# Fitting a minibinder to a DUF6876 protein

The site in question poses a problem of mixed chemistry. An extended stretch of chain, with backbone groups available for hydrogen bonding, runs beside a helical surface where nonpolar side chains sit among amides and lysine. A partner has to cover the greasy parts without stranding polar groups away from water. The target is a DUF6876 domain-containing protein from the Chryseobacterium group, and the sequence may represent just one domain of it.

Target sequence: MKNLFVTTTLNHYLQAKNAFTIVNQIIKLQNNQQVFNEEFQVWKITKIDEITFSMERQDGNLNTILLHYFQSASIKIFELTVWLENTTLYFPNER

The binder has 64 residues, and at the outset the modelling cannot place it reliably on the target.

Starting binder: MSDFTLIVEDRVLNVDEEEAKKYMERQIKVYERDGFKVKKAKVEQDSDGDGAYVTFELEEEDDQ

All structures and binding outcomes here are computational estimates, and none has been measured. Each mutant is built on, and compared with, the best design so far, which we call the incumbent.

## F36L

Predicted binding is weaker with F36L. The substitution trades an aromatic ring in the binder's second strand for a smaller aliphatic side chain. Neither version docks convincingly, so we cannot trace the difference to a contact, and the starting design remains the incumbent.

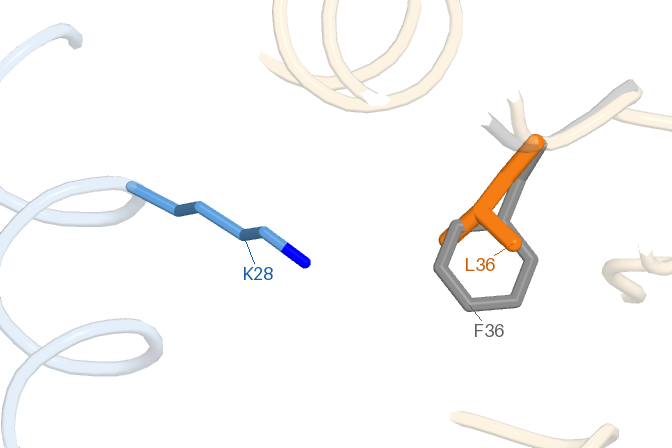
F36L near target K28, with the earlier binder laid onto the new pose, the old side chain in gray, the new one in orange and the target in blue. Here and below, any dashes link polar atoms that lie close in one sampled model; a bond that most other predictions lack is treated as absent in the text.

## D10F

With D10F, computed binding goes down. A small carboxylate in the binder's first strand becomes a large hydrophobic ring, but the complex is as uncertain as before and offers no structural explanation. The aspartate stays.

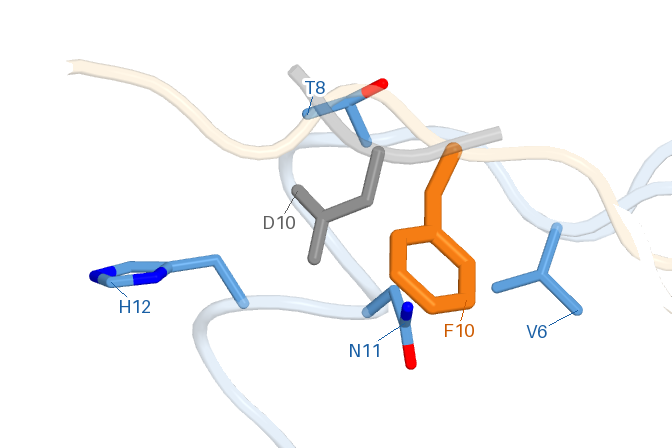
D10F with target V6, T8, N11 and H12.

## D34S

The D34S mutant is predicted to bind far more tightly, and it becomes the incumbent. Where there was no dependable placement, there is now a well-defined complex. Binder S34, at the end of the first helix, lies against target F20 and T21, and its backbone hydrogen-bonds to T21.

Aspartate could offer the same backbone, so the likely difference is the side chain. A carboxylate is costly to strip of water beside a phenyl ring, whereas a small, neutral serine can settle close to it.

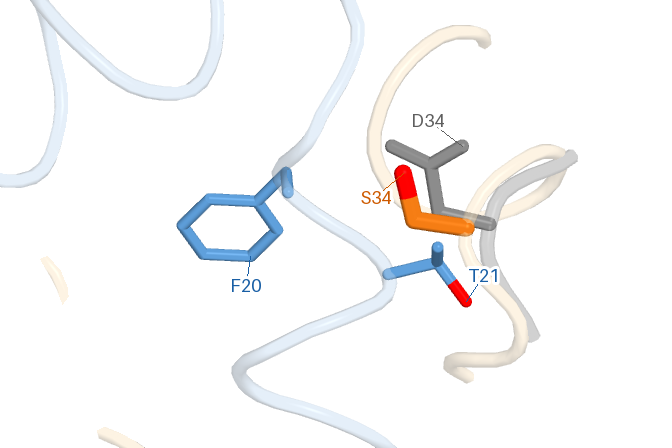
D34S beside target F20 and T21.

## D10A

Predicted affinity is much lower for D10A. In the incumbent, binder D10 rests against target H12 and hydrogen-bonds to it. Alanine has no polar side chain to offer, and the complex loses its defined arrangement. Since phenylalanine also fared worse here, albeit in a binder with no settled placement, I infer that this position needs a hydrogen-bonding group. We keep D10.

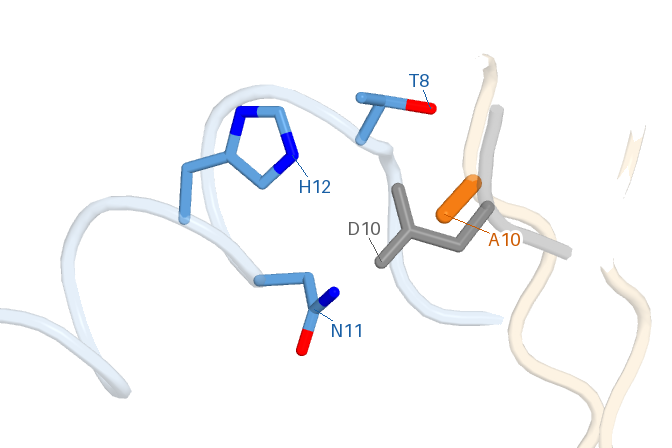
D10A near target T8, N11 and H12.

## Q27R

Q27R makes predicted binding stronger and is carried forward alongside D34S. In the binder's first helix, Q27 hydrogen-bonded to target Q15, while the longer arginine simply lies against that residue.

The first strand adjusts too. Binder V8 gains contact with target F20, and binder D10 exchanges its hydrogen bond to target H12 for bonds to N11 and Q15. Binder L6 leaves target F5, and the backbone of binder E9 loses its bond to target T8. The benefit may come from this reseating more than from the arginine's own contact. It also suggests that D10 needs a polar partner, though not necessarily H12.

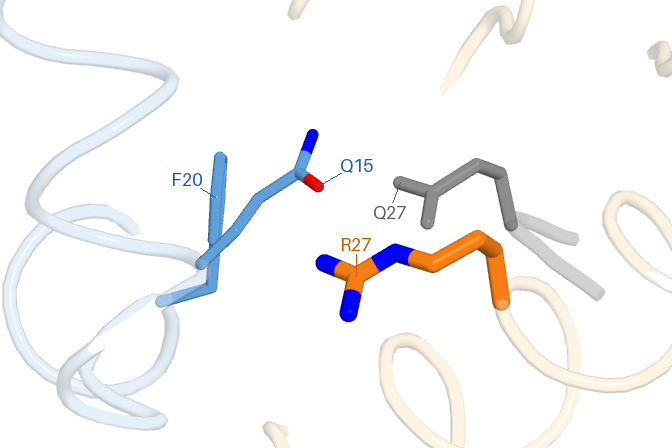
Q27R with target Q15 and F20.

## F4Y

Computed binding is essentially unchanged by F4Y. Binder F4, in the first strand, nestles against target K2, L4 and Q30, and tyrosine keeps the same neighbours. The ring presumably does the work, with the hydroxyl accommodated at no clear gain or cost. The incumbent retains phenylalanine.

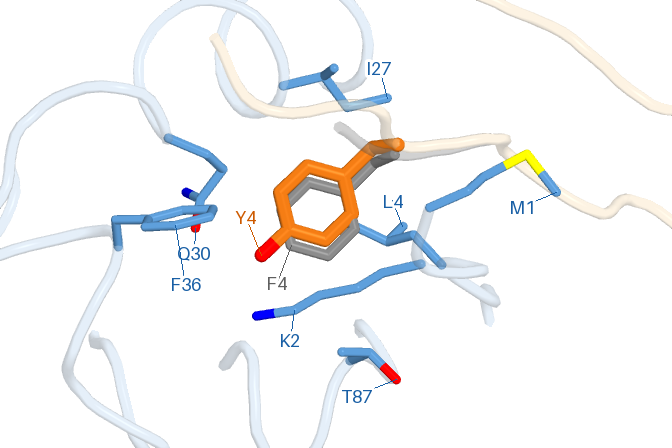
F4Y among target residues including K2, L4, I27 and Q30.

## Y53T

Y53T leaves predicted affinity about where it was. Neither tyrosine nor threonine at this position in the binder's third strand makes a persistent contact with the target, which fits the indifference to size. Elsewhere, binder E60 picks up contact with target I27 without evident benefit, and the substitution is not kept.

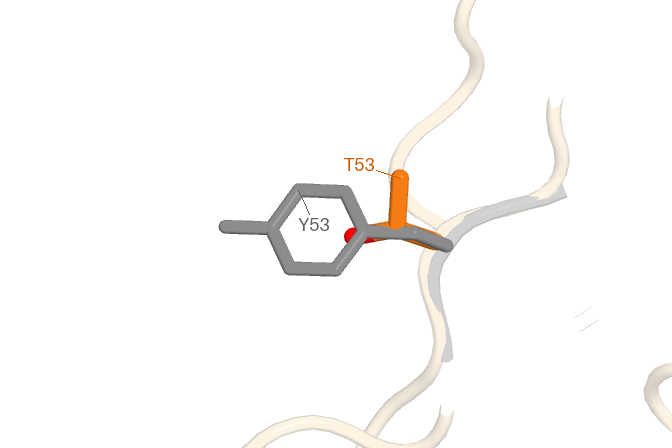
Y53T, with no target residue close enough to be drawn.

## F4V

Computed binding drops sharply with F4V. Valine still touches target L4 and now meets I27, but it no longer reaches K2 or Q30. The disturbance spreads: binder V8 loses target F20, and binder D10 and Y23 lose their hydrogen bonds to target Q15. Binder L6 returns to target F5, D10 returns to target H12, and V8 meets target V6, none of which makes up the loss.

Taken with F4Y, this suggests that an aromatic ring fills a space valine cannot, helping to seat the whole strand. F4 stays.

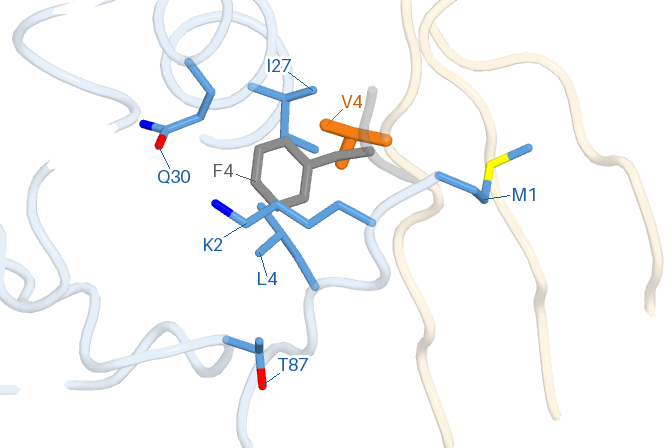
F4V with target neighbours including K2, L4, I27 and Q30.

## E59P

The E59P mutant is predicted to bind much more weakly and is set aside. Binder E59, in the third strand, only grazes target M1, yet with proline there the binder can no longer be placed reliably. So slight a contact does not explain the loss. Proline lacks an amide hydrogen and restricts the backbone, so it may disrupt the binder's own sheet.

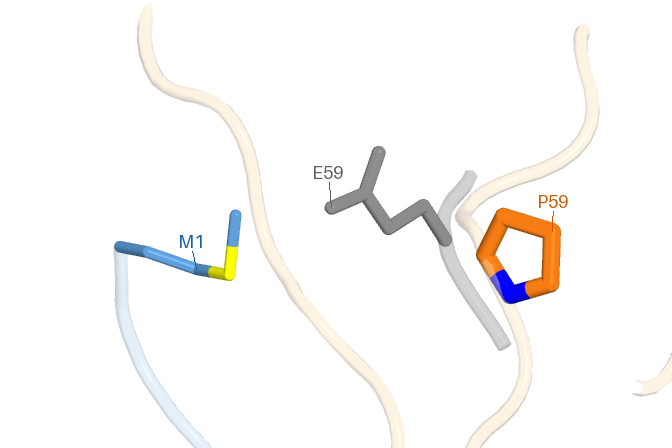
E59P near target M1.

## E60A

For E60A, predicted binding holds steady. Binder E60, the next residue along, lies against target K28 and forms a salt bridge with it. Alanine gives up the charge pair but touches both I27 and K28, while the backbone hydrogen bond to target N24 passes from binder G35 to S34.

The salt bridge appears dispensable, perhaps because water competes well for exposed charges or because the new nonpolar contact compensates. The incumbent is unchanged.

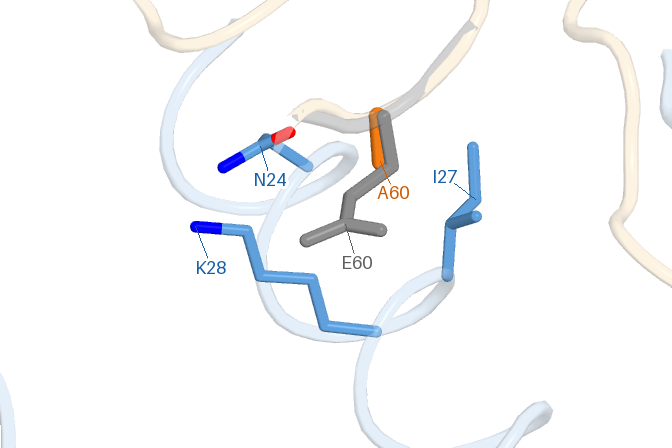
E60A beside target N24, I27 and K28.

## D3E

D3E makes no appreciable difference to computed binding. This residue, in the binder's N-terminal loop, pairs backbone to backbone with target K2 and also uses its main chain to hydrogen-bond to target N31. Glutamate preserves all of this, as we would expect when only the side chain lengthens. Binder E60 again gains contact with target I27, but the mutant is not adopted.

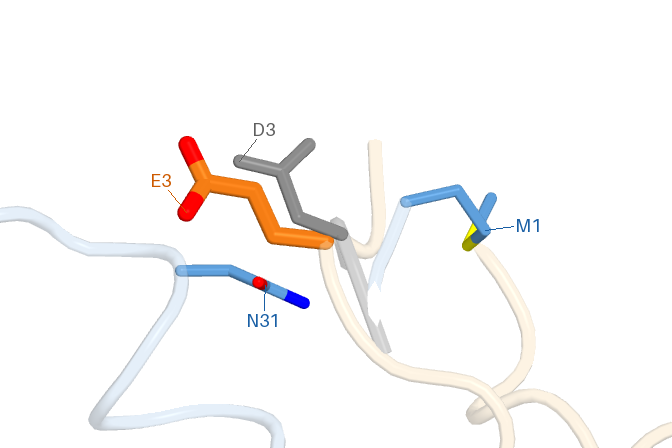
D3E near target M1 and N31.

## E60P

Predicted affinity with E60P is about the same as the incumbent's. Like alanine, proline forfeits the salt bridge and sits against target I27 and K28, further evidence that the charge is optional. The contrast with E59P suggests that the binder's backbone can accept a proline here, nearer the end of the strand, though not one residue earlier. We stay with E60.

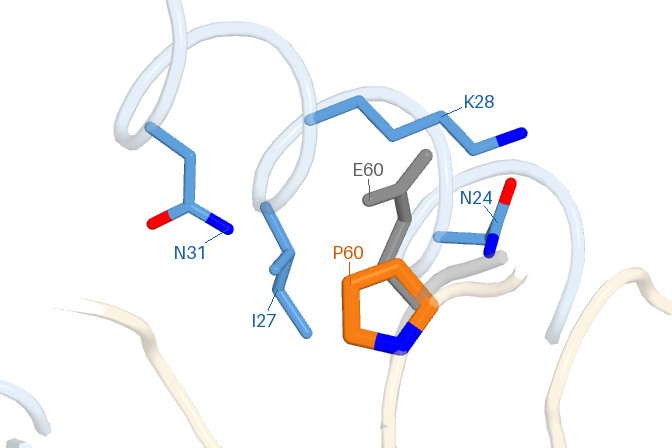
E60P with target N24, I27, K28 and N31.

## L6E

Predicted binding is far weaker with L6E. Binder L6 projects from the first strand into a hydrophobic patch made of target L4, F20 and V23. With glutamate, no well-defined complex remains. The probable cause is a charge pushed among nonpolar side chains that cannot replace its water, together with the loss of leucine's fit. The leucine is retained.

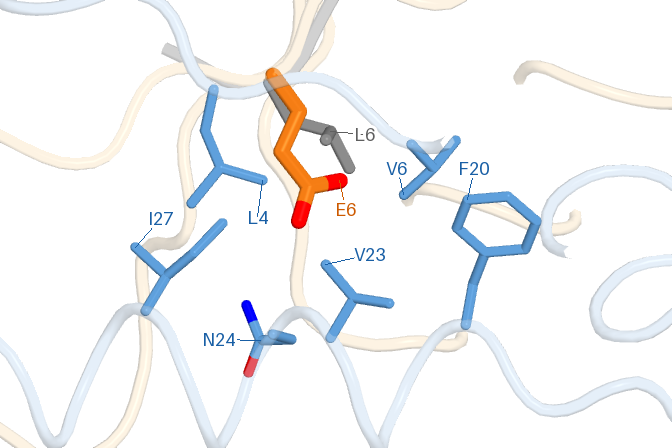
L6E laid onto the earlier design's pose, with target residues including L4, F20 and V23.

## V30E

Computed binding hardly moves with V30E. Position 30 in the binder's first helix only brushes target N18, whether it holds valine or glutamate. Binder G35 loses its backbone hydrogen bond to target N24 at no apparent cost. The charge that fared so badly at position 6 is tolerated here, presumably because it can stay in water at the rim. The incumbent stands.

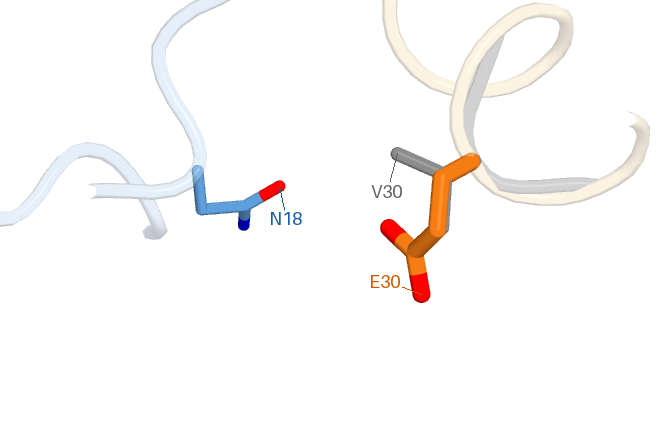
V30E near target N18.

## V8Q

V8Q sends predicted affinity much lower. Binder V8, on the same face of the first strand as F4 and L6, leans on target F20, and the glutamine mutant has no trustworthy docking arrangement. A longer, polar side chain is probably a poor partner for that ring, and it also gives up valine's preference for a strand conformation. V8 remains.

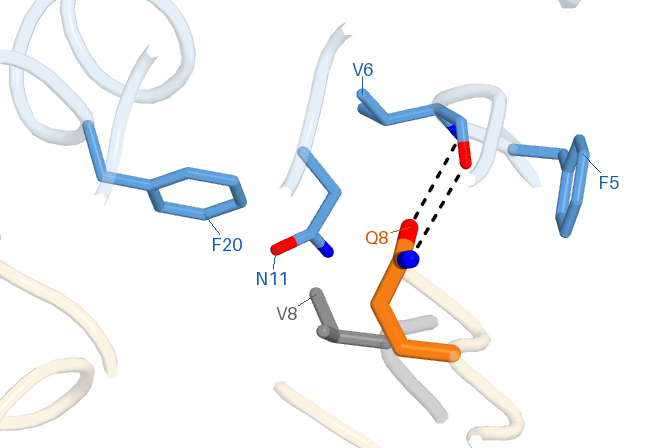
V8Q with target F5, V6, N11 and F20.

## L6I

Conservative as it looks, L6I is predicted to bind far more weakly. Isoleucine keeps contact with target L4, but meets I27 in place of F20 and V23. Around it, binder F4 also gains target I27, binder V8 meets target N11, and binder I7 pairs its backbone with target V6. Meanwhile, hydrogen bonds are lost from binder D10 to target Q15 and from the backbone of binder G35 to target N24.

Glutamate changed the polarity at this position, but isoleucine changes only the shape. Branching next to the backbone seems to keep it from reaching into the patch as leucine does, so L6 is kept.

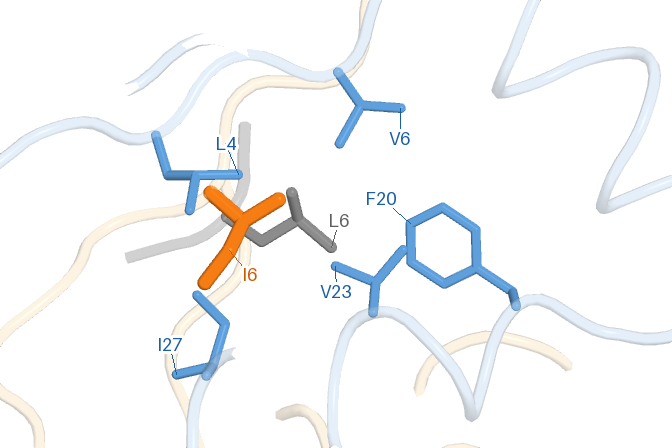
L6I among target L4, V6, F20, V23 and I27.

## I7P

With I7P, computed binding falls steeply, and the mutant is dropped. Binder I7 lies against target N3 and F5 and hydrogen-bonds backbone to backbone with target L4. With proline, the binder's position becomes uncertain. Proline cannot donate a backbone hydrogen bond and tends to kink a strand, so broken pairing is the likely reason, although lost side-chain packing may contribute.

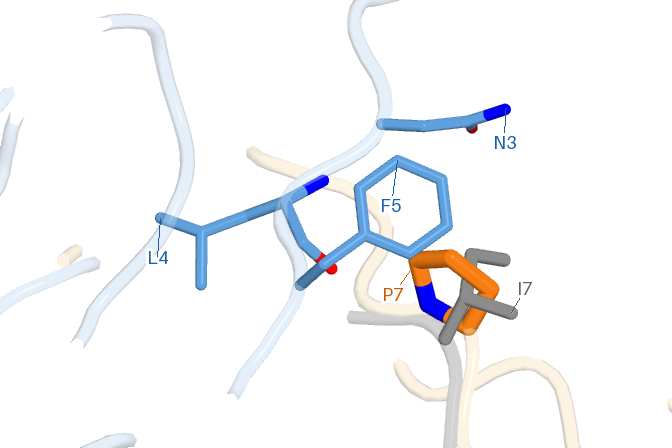
I7P laid onto the earlier design's pose, beside target N3, L4 and F5.

## The resulting design

The best design overall is D34S+Q27R. Its modelled interface is well defined, and its predicted binding is far stronger than that of the starting binder.

Final binder: MSDFTLIVEDRVLNVDEEEAKKYMERRIKVYERSGFKVKKAKVEQDSDGDGAYVTFELEEEDDQ

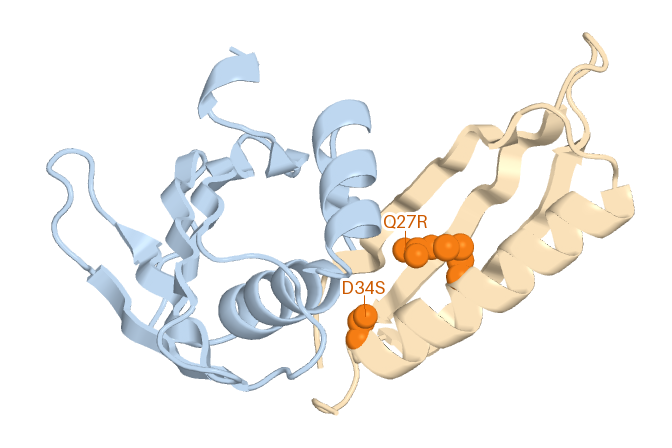
The whole final complex, with the target in pale blue, the binder in pale orange and the side chains that differ from the start as orange spheres.

## What this target wants

The predictions favor a binder that lays an unbroken strand alongside the target's N-terminal strand, with the backbone of binder D3, T5 and I7 pairing with target K2 and L4. That strand does best with an aromatic ring at position 4, leucine at 6 to reach target L4, F20 and V23, and a compact hydrophobe such as valine at 8 against F20. At position 10 it calls for a hydrogen-bonding side chain, here aspartate facing target N11 and Q15.

On the binder's helix, the models prefer a small, neutral serine at 34 beside target F20 and T21, and arginine over glutamine at 27 beside target Q15. Binder Y31 and F36 add aromatic cover around target F20, and binder Y23 hydrogen-bonds to target Q15, although none of these was varied in the docked complex.

The changes to avoid, by these predictions, are charged or bulky polar groups against the hydrophobic patch, valine at binder position 4, isoleucine at 6, a nonpolar residue at 10, and proline at 7 or 59. Binder positions 3, 30, 53 and 60 tolerate the substitutions tried, and even the salt bridge to target K28 appears optional.